Q: An arginine stands out on one loop of this target, its long, charged side chain set among aspartates and close to hydrophobic strand residues. The protein is Gp37, from Betaproteobacteria, and the binder is a 64-residue minibinder with two helices.

The target sequence is: MIDTRAVLKDVAERLRAAIPEVEVALTPERPQAWRLNHPRAALLVAYGGSRYGDARDADLVVQERVLRVHVYVVARALHDAYGAVPLVDAAADALLGLRATNCGRMRLVSDRFVSEEAGIWTYELVFEAETLAIEDRDLSAVPRLARVTADYGFEQEAPP

The starting binder is: GKPLSKLDQRIVDFGLEIFRNNTENTIEKVAASKSPEEAAELIESYMKQFRQIERILVSVLRSR

Here is the predicted structure of the unmutated complex.
Amino acid sequence: MIDTRAVLKDVAERLRAAIPEVEVALTPERPQAWRLNHPRAALLVAYGGSRYGDARDADLVVQERVLRVHVYVVARALHDAYGAVPLVDAAADALLGLRATNCGRMRLVSDRFVSEEAGIWTYELVFEAETLAIEDRDLSAVPRLARVTADYGFEQEAPP
Amino acid sequence: GKPLSKLDQRIVDFGLEIFRNNTENTIEKVAASKSPEEAAELIESYMKQFRQIERILVSVLRSR
């Protein structure tokens, strides 16, 4: 089951729980208009793309998938307690081993300096998690009420 | 019986890892949920994920 947005949401929630002192958000749709408004820093979560393995074709088409997540640390300081460098370490500690929805445990790929502009420091972390890409051949085209009614009407009488 | 191919073994290993992670994640989120409605939605999502993982694993194991 592929749900890229669920993975990004899980990452953001984990960062918020671990580092409540800064802003955490998904990367905005208009990144050029985004500005750091928080007095300290922001962590911005973005989808970095995926790599896909060979397809297995039995009953369903199944592929291995490696999903990449980017975290941008945007901070008003470099080395202070909530500066960019300590925040890189804090984000890495928070996310290493995270069990995101439908994924294996998240792991670090890299971090790097991105930019400094007018005292605002930006670093990038890259994480990856393994998952599966699976053909959706189920009842997704069937209206949800029809599926619920069928299950509800016939299976309510039997104990588990 | 025959051993699984390298690809099939990786799919089984991933499927089991994903199942374990989804279970632990759901337990944590249900414990932290703020309403019965939120908890119910988390469990329903988990059961949908479980059924899809089961289907993959059974398909791979029965093909051998």
């Amino acid at each position: 089951m592929i749900d890229t947005r669920a993975v990004l949401k899980d990452v953001a929630e984990r960062l918020r729980a671990a580092i409540p002192e800064v802003e955490v958000a998904l990367t905005p749709e208009r990144p050029q208009a985004w500005r750091l408004n928080h007095p300290r820093a922001a962590l911005l979560v973005a989808y970095g793309g995926s790599r896909y393995g060979d397809a297995r074709d039995a009953d369903l088409v199944v592929q291995e998938r490696v999903l990449r997540v980017h975290v941008y640390v945007v901070a008003r300081a470099l080395h202070d307690a909530y500066g960019a460098v300590p925040l890189v370490d804090a984000a890495a500690d928070a996310l290493l081993g995270l069990r995101a929805t439908n994924c294996g445990r998240m792991r670090l790929v890299s971090d790097r300096f991105v930019s400094e502009e007018a005292g605002i420091w930006t670093y990038e972390l890259v994480f990856e998690a393994e998952t599966l890409a699976i053909e959706d051949r189920d009842l997704s085209a069937v209206p949800r009420l029809a599926r619920v009614t069928a299950d509800y009407g016939f299976e309510q009488e039997a104990p588990p | 019986g025959k051993p699984l191919s390298k690809l099939d073994q990786r799919i089984v290993d991933f499927g089991l890892e994903i199942f374990r992670n989804n279970t632990e994640n759901t337990i944590e989120k249900v414990a932290a949920s703020k309403s019965p409605e939120e908890a119910a939605e988390l469990i329903e999502s988990y059961m949908k994920q479980f059924r899809q993982i089961e289907r993959i694993l059974v398909s791979v194991l029965r093909s051998r």

How should I read the comparisons?

A: Every structure and outcome here is a computer prediction of the interface, and none is a measurement. Each mutant is compared with the parent, the best design so far. The first parent has no reliable placement on the target.

Q: What happens with I to T at position 18 and K to Y at position 29?

A: The pair is predicted to impair binding and is dropped. Both mutations lie in the first helix. Neither parent nor mutant docks convincingly, so contacts cannot explain the decline.

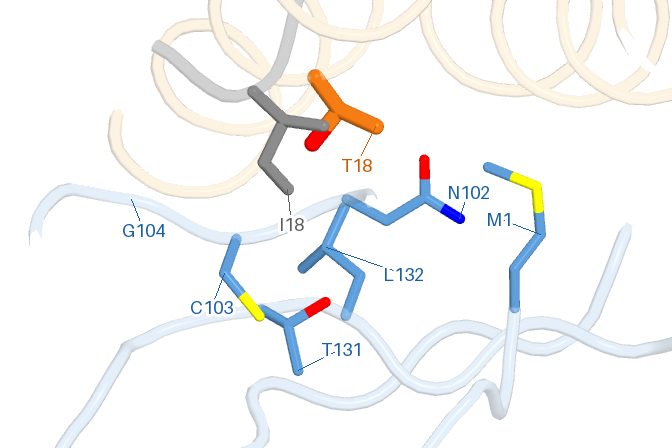
I to T at position 18 near target N102, T131 and L132, with the old side chain gray, the new one orange and target residues blue. The close-ups each come from a single predicted structure, whose polar contacts are dashed; the description keeps to bonds found in a majority of the models.

Q: And G to D at position 15 with N to D at position 21?

A: The prediction hardly moves, so the parent stays. The first helix gains two negative charges but still finds no definite position.

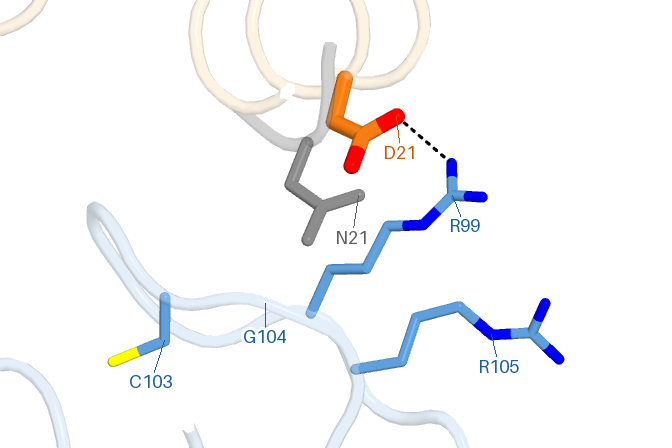
N to D at position 21, with target R99, C103, G104 and R105.

Q: What about R to D at position 10?

A: It comes out about level. Reversing this charge on the first helix leaves the docking uncertain.

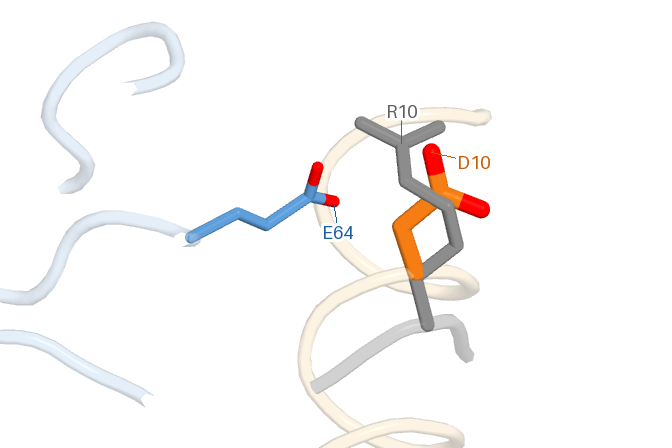
R to D at position 10, with target E64.

Q: How does N to Y at position 21 fare?

A: Predicted binding is essentially unchanged. An aromatic ring replaces a small amide without settling the binder.

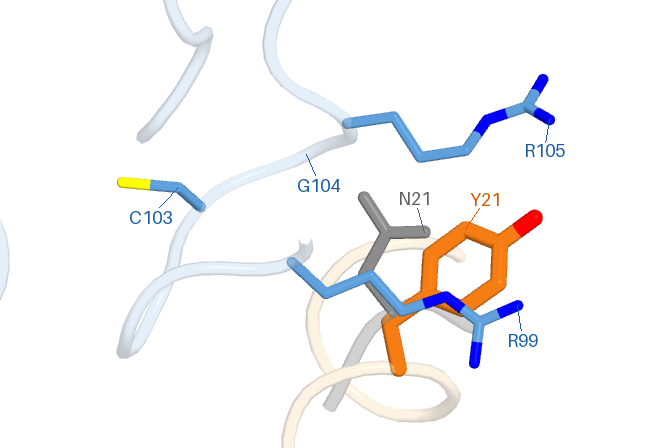
N to Y at position 21, with target R99, C103, G104 and R105.

Q: Take I to M at position 11 with S to A at position 63.

A: This mutant roughly ties with the parent. It has a more flexible hydrophobic side chain in the first helix and loses a hydroxyl in the second, but offers no dependable contacts.

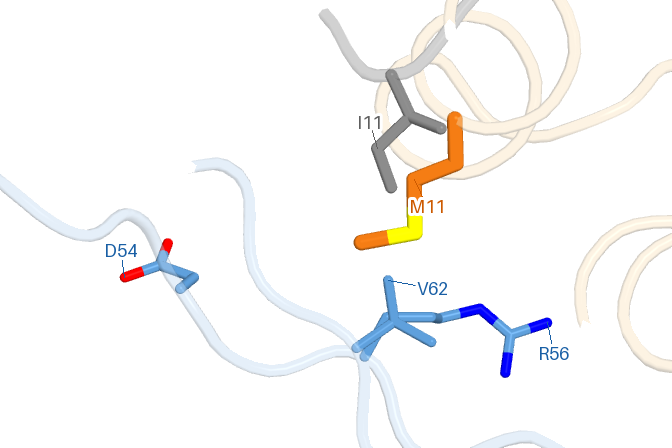
I to M at position 11, with target D54, R56 and V62.

Q: What does I to L at position 18 do?

A: It makes little predicted difference. Leucine keeps the size and hydrophobicity with different branching, and the placement remains unresolved.

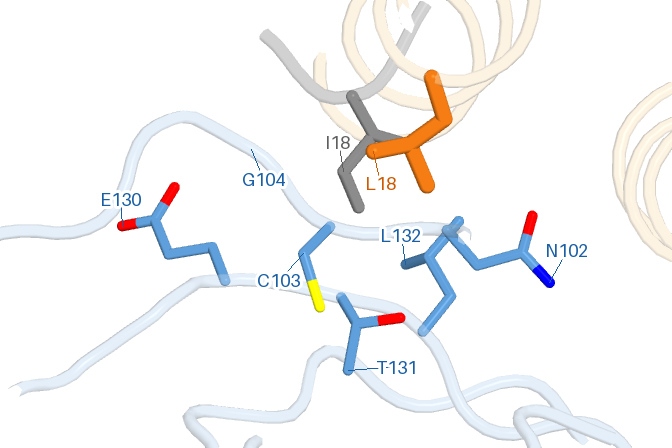
I to L at position 18, with target N102, T131 and L132.

Q: And I to V at position 11 with E to W at position 24?

A: The modelled interface is no better or worse. Shortening one side chain and exchanging an acid for a large ring yields no trustworthy arrangement.

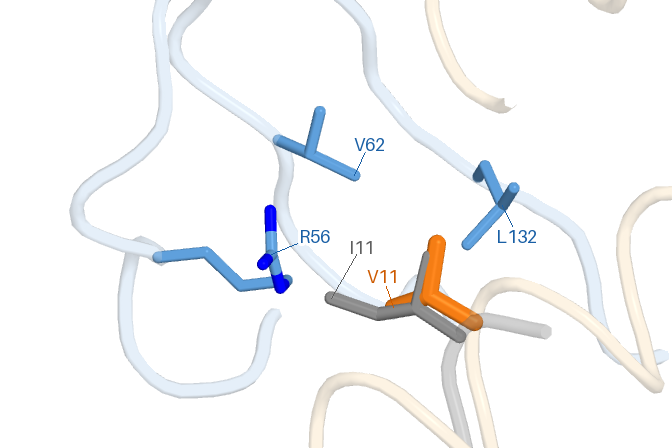
I to V at position 11, with target R56, V62 and L132.

Q: What about L to S at position 7 and E to D at position 28?

A: The prediction holds steady. Both first-helix side chains shrink, and where the binder sits is still unclear.

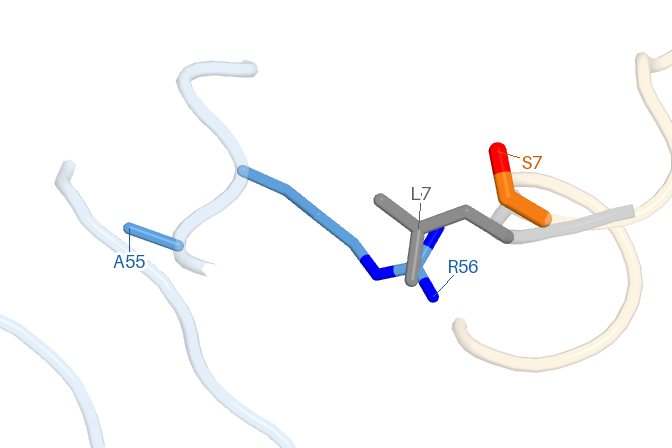
L to S at position 7, with target A55 and R56.

Q: How about E to Q at position 28 with Q to M at position 52?

A: The result is about even, so the starting design remains the parent. Removing a charge from the first helix and adding a hydrophobic group to the second fails to anchor it.

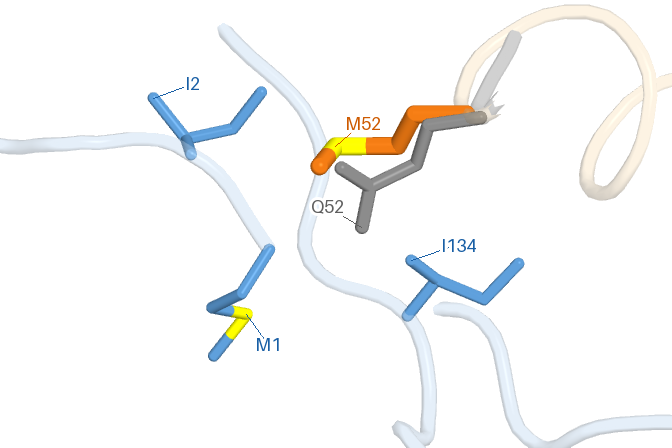
Q to M at position 52, with the old binder overlaid on the new pose beside target M1, I2 and I134.

Q: What follows from I to A at position 56?

A: The modelled interface improves, and this mutant becomes the parent. The binder now has a definite placement, with A56 on its second helix resting against target strand residues V62 and I134. Alanine's methyl group probably lets the helix approach a hydrophobic patch where isoleucine is too bulky.

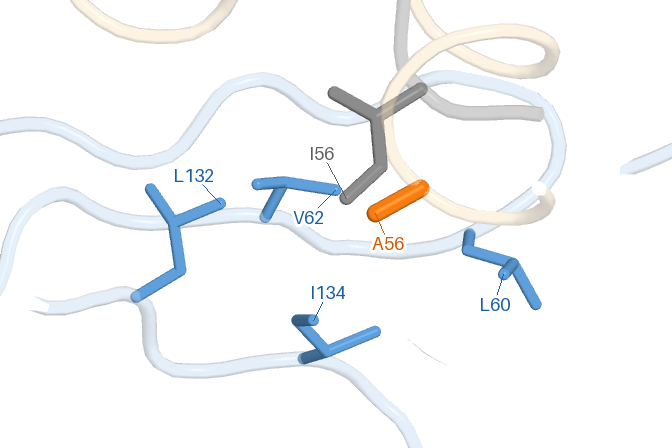
I to A at position 56, with target L60, V62, L132 and I134.

Q: And F to L at position 14 with R to Q at position 64?

A: Together they are predicted to improve binding greatly, and both carry forward. On the first helix, F14 lies against target E64, E130 and L132, whereas L14 meets E130, T131 and L132. The binder's last residue only grazes target R56 in either form.

Elsewhere, binder E17 gains contact with target G104 and a hydrogen bond to the R105 backbone, though it nears the like-charged E130. Binder I18 loses target L132, and binder V60 loses target R56 and V62. The smaller leucine may let the helices settle differently, but neither mutation is tested alone.

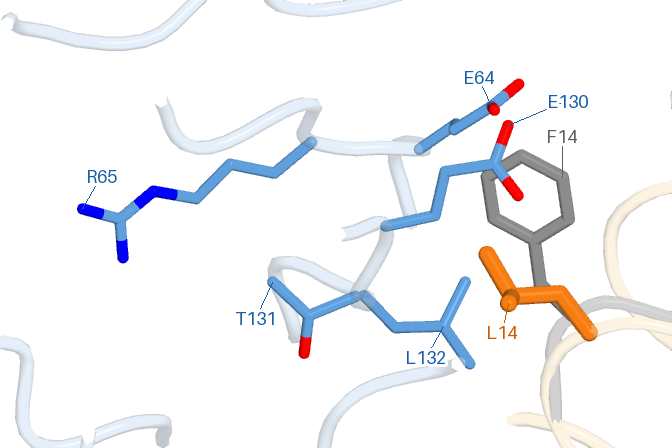
F to L at position 14, with target E64, E130, T131 and L132.

Q: What about E to N at position 24 and Q to F at position 49?

A: This mutant comes out behind in the prediction and is set aside. Binder E24 forms a salt bridge with target R99, while the shorter, neutral N24 has no lasting partner. On the second helix, F49 touches target N102 as glutamine does. Binder K29 gains a salt bridge to target D10, but binder S63 loses its backbone hydrogen bond with target R56. The missing R99 pairing is a plausible cost, as is a nonpolar ring beside asparagine.

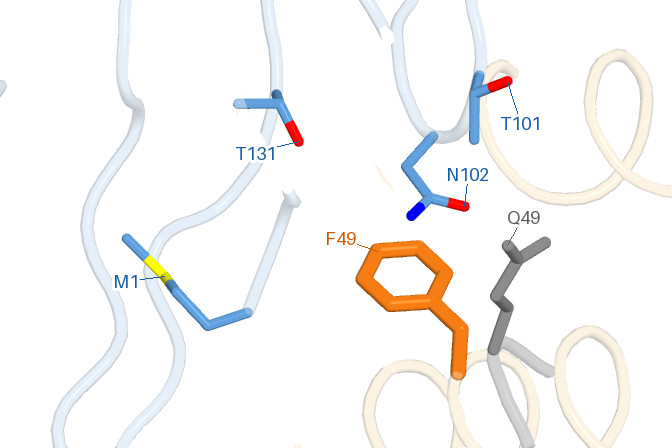
Q to F at position 49, with target M1, T101, N102 and T131.

Q: How do E to T at position 17 and Q to S at position 52 fare?

A: Predicted binding stays much the same, and the parent is kept. Binder T17 gives up the hydrogen bond to target R105 and only brushes G104, but also avoids the repulsion from E130, so the effects may cancel. Binder position 52 skims target M1 and I134 either way.

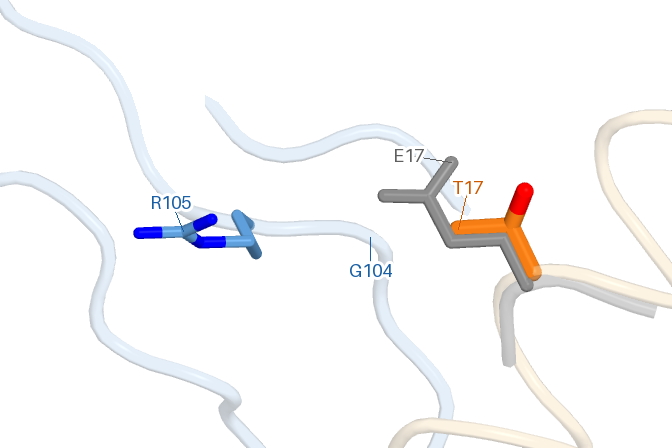
E to T at position 17, with target G104 and R105.

Q: And R to A at position 10?

A: The prediction shows no real change, so arginine stays. Binder R10 forms salt bridges with target E64 and E130, while alanine scarcely reaches E64. Those bridges may add little overall, since charged groups must shed water to pair.

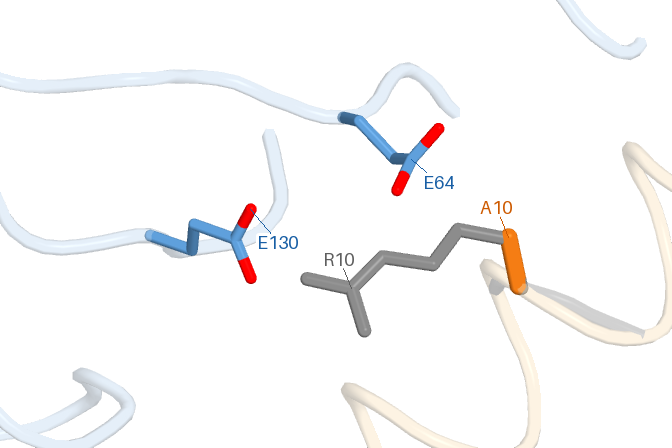
R to A at position 10, with target E64 and E130.

Q: What happens with I to Y at position 11 and S to N at position 59?

A: The modelled interface deteriorates sharply, and neither is kept. Binder Y11 retains isoleucine's contacts with target R56 and V62 and adds hydrogen bonds to the D54 and V62 backbones. Binder S59 hydrogen bonds to the backbones of target D59 and L60; N59 touches both but bonds only to D59. Binder S63 also loses its bond with target R56. The larger side chains may strain the fit against this loop, although their shares cannot be separated.

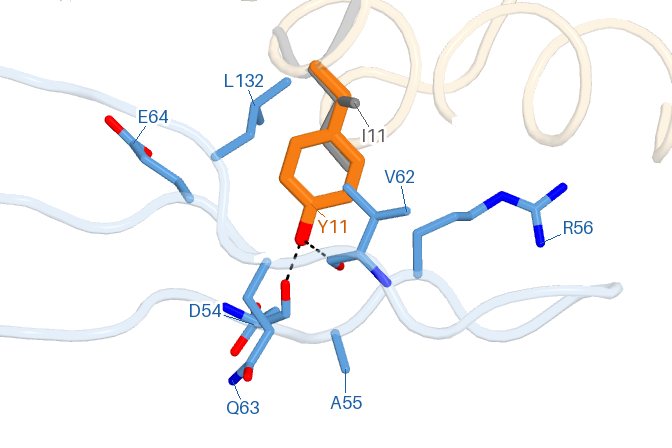
I to Y at position 11, with target D54, R56 and V62.

Q: What about L to P at position 14 with I to S at position 18?

A: The pair is predicted to impair binding severely, and the parent stands. Binder L14 normally sits against target E130, T131 and L132, and binder I18 against N102, C103 and T131. The mutant loses any reliable placement. Proline probably distorts the helix while serine removes hydrophobic surface, and either could be responsible.

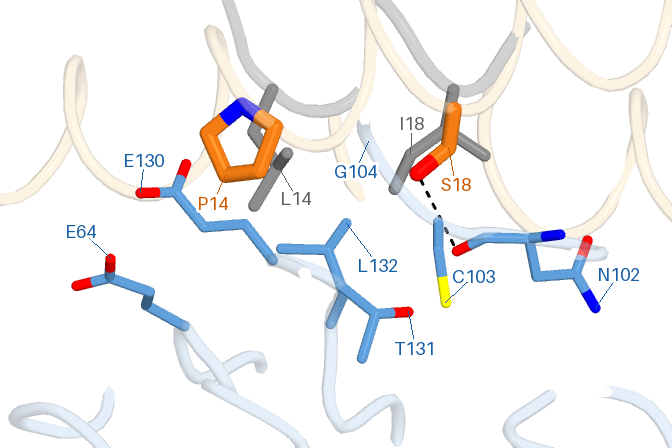
L to P at position 14 and I to S at position 18, with target N102, E130, T131 and L132.

Q: And F to I at position 19 with Q to D at position 49?

A: This mutant comes out ahead in the prediction and becomes the parent. Binder D49 keeps the contact with target N102 and adds a hydrogen bond, as suits a carboxylate beside an amide. Binder I18 also regains target L132. Position 19 has no persistent target contact before or after, but could affect how the helices sit, so the credit belongs to the pair.

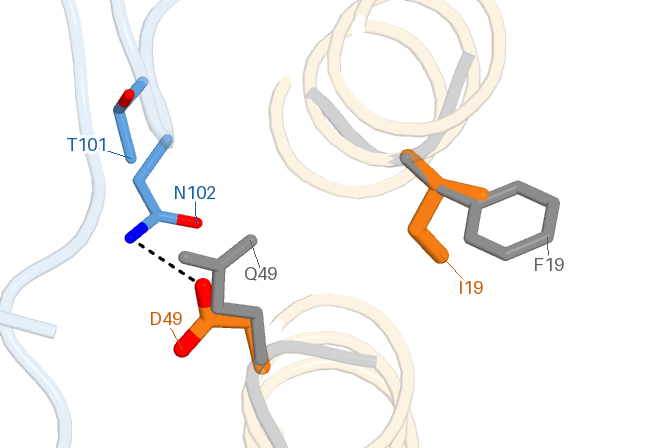
Q to D at position 49 and F to I at position 19, with target T101 and N102.

Q: Which design is best overall?

A: That last mutant, which is far ahead of the start in the prediction and has a confidently modelled interface. It carries L14, I19, D49, A56 and Q64.

Its sequence is: GKPLSKLDQRIVDLGLEIIRNNTENTIEKVAASKSPEEAAELIESYMKDFRQIERALVSVLRSQ

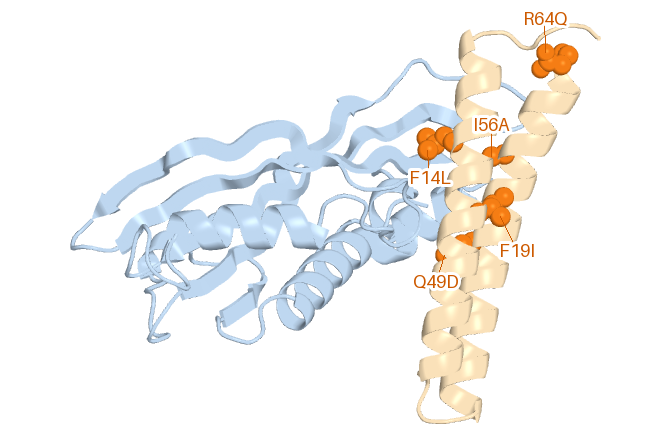
The whole final complex, with the target pale blue, the binder pale orange and side chains that differ from the start as orange spheres.

Q: So what does this target want from a binder?

A: The predictions favor hydrophobic side chains of fitting size. The clearest case is a small alanine at position 56, facing target V62 and I134. Paired mutations also support leucine at 14 and an aliphatic residue at 18, against target T131 and L132.

Around that core, they favor polar partners for the target's loops: an acid at 24 for R99, aspartate at 49 for N102, and serine at 59 for the D59 and L60 backbones. The target's arginine among the aspartates, R56, is held by binder L7, I11 and S63 and a salt bridge from D8. The charges at binder positions 10 and 17 appear dispensable.

They disfavor isoleucine at 56 and, with the caution due to paired mutations, proline at 14, small polar residues at 18, losing the acid at 24, a ring at 49, and bulkier residues at 11 and 59 together.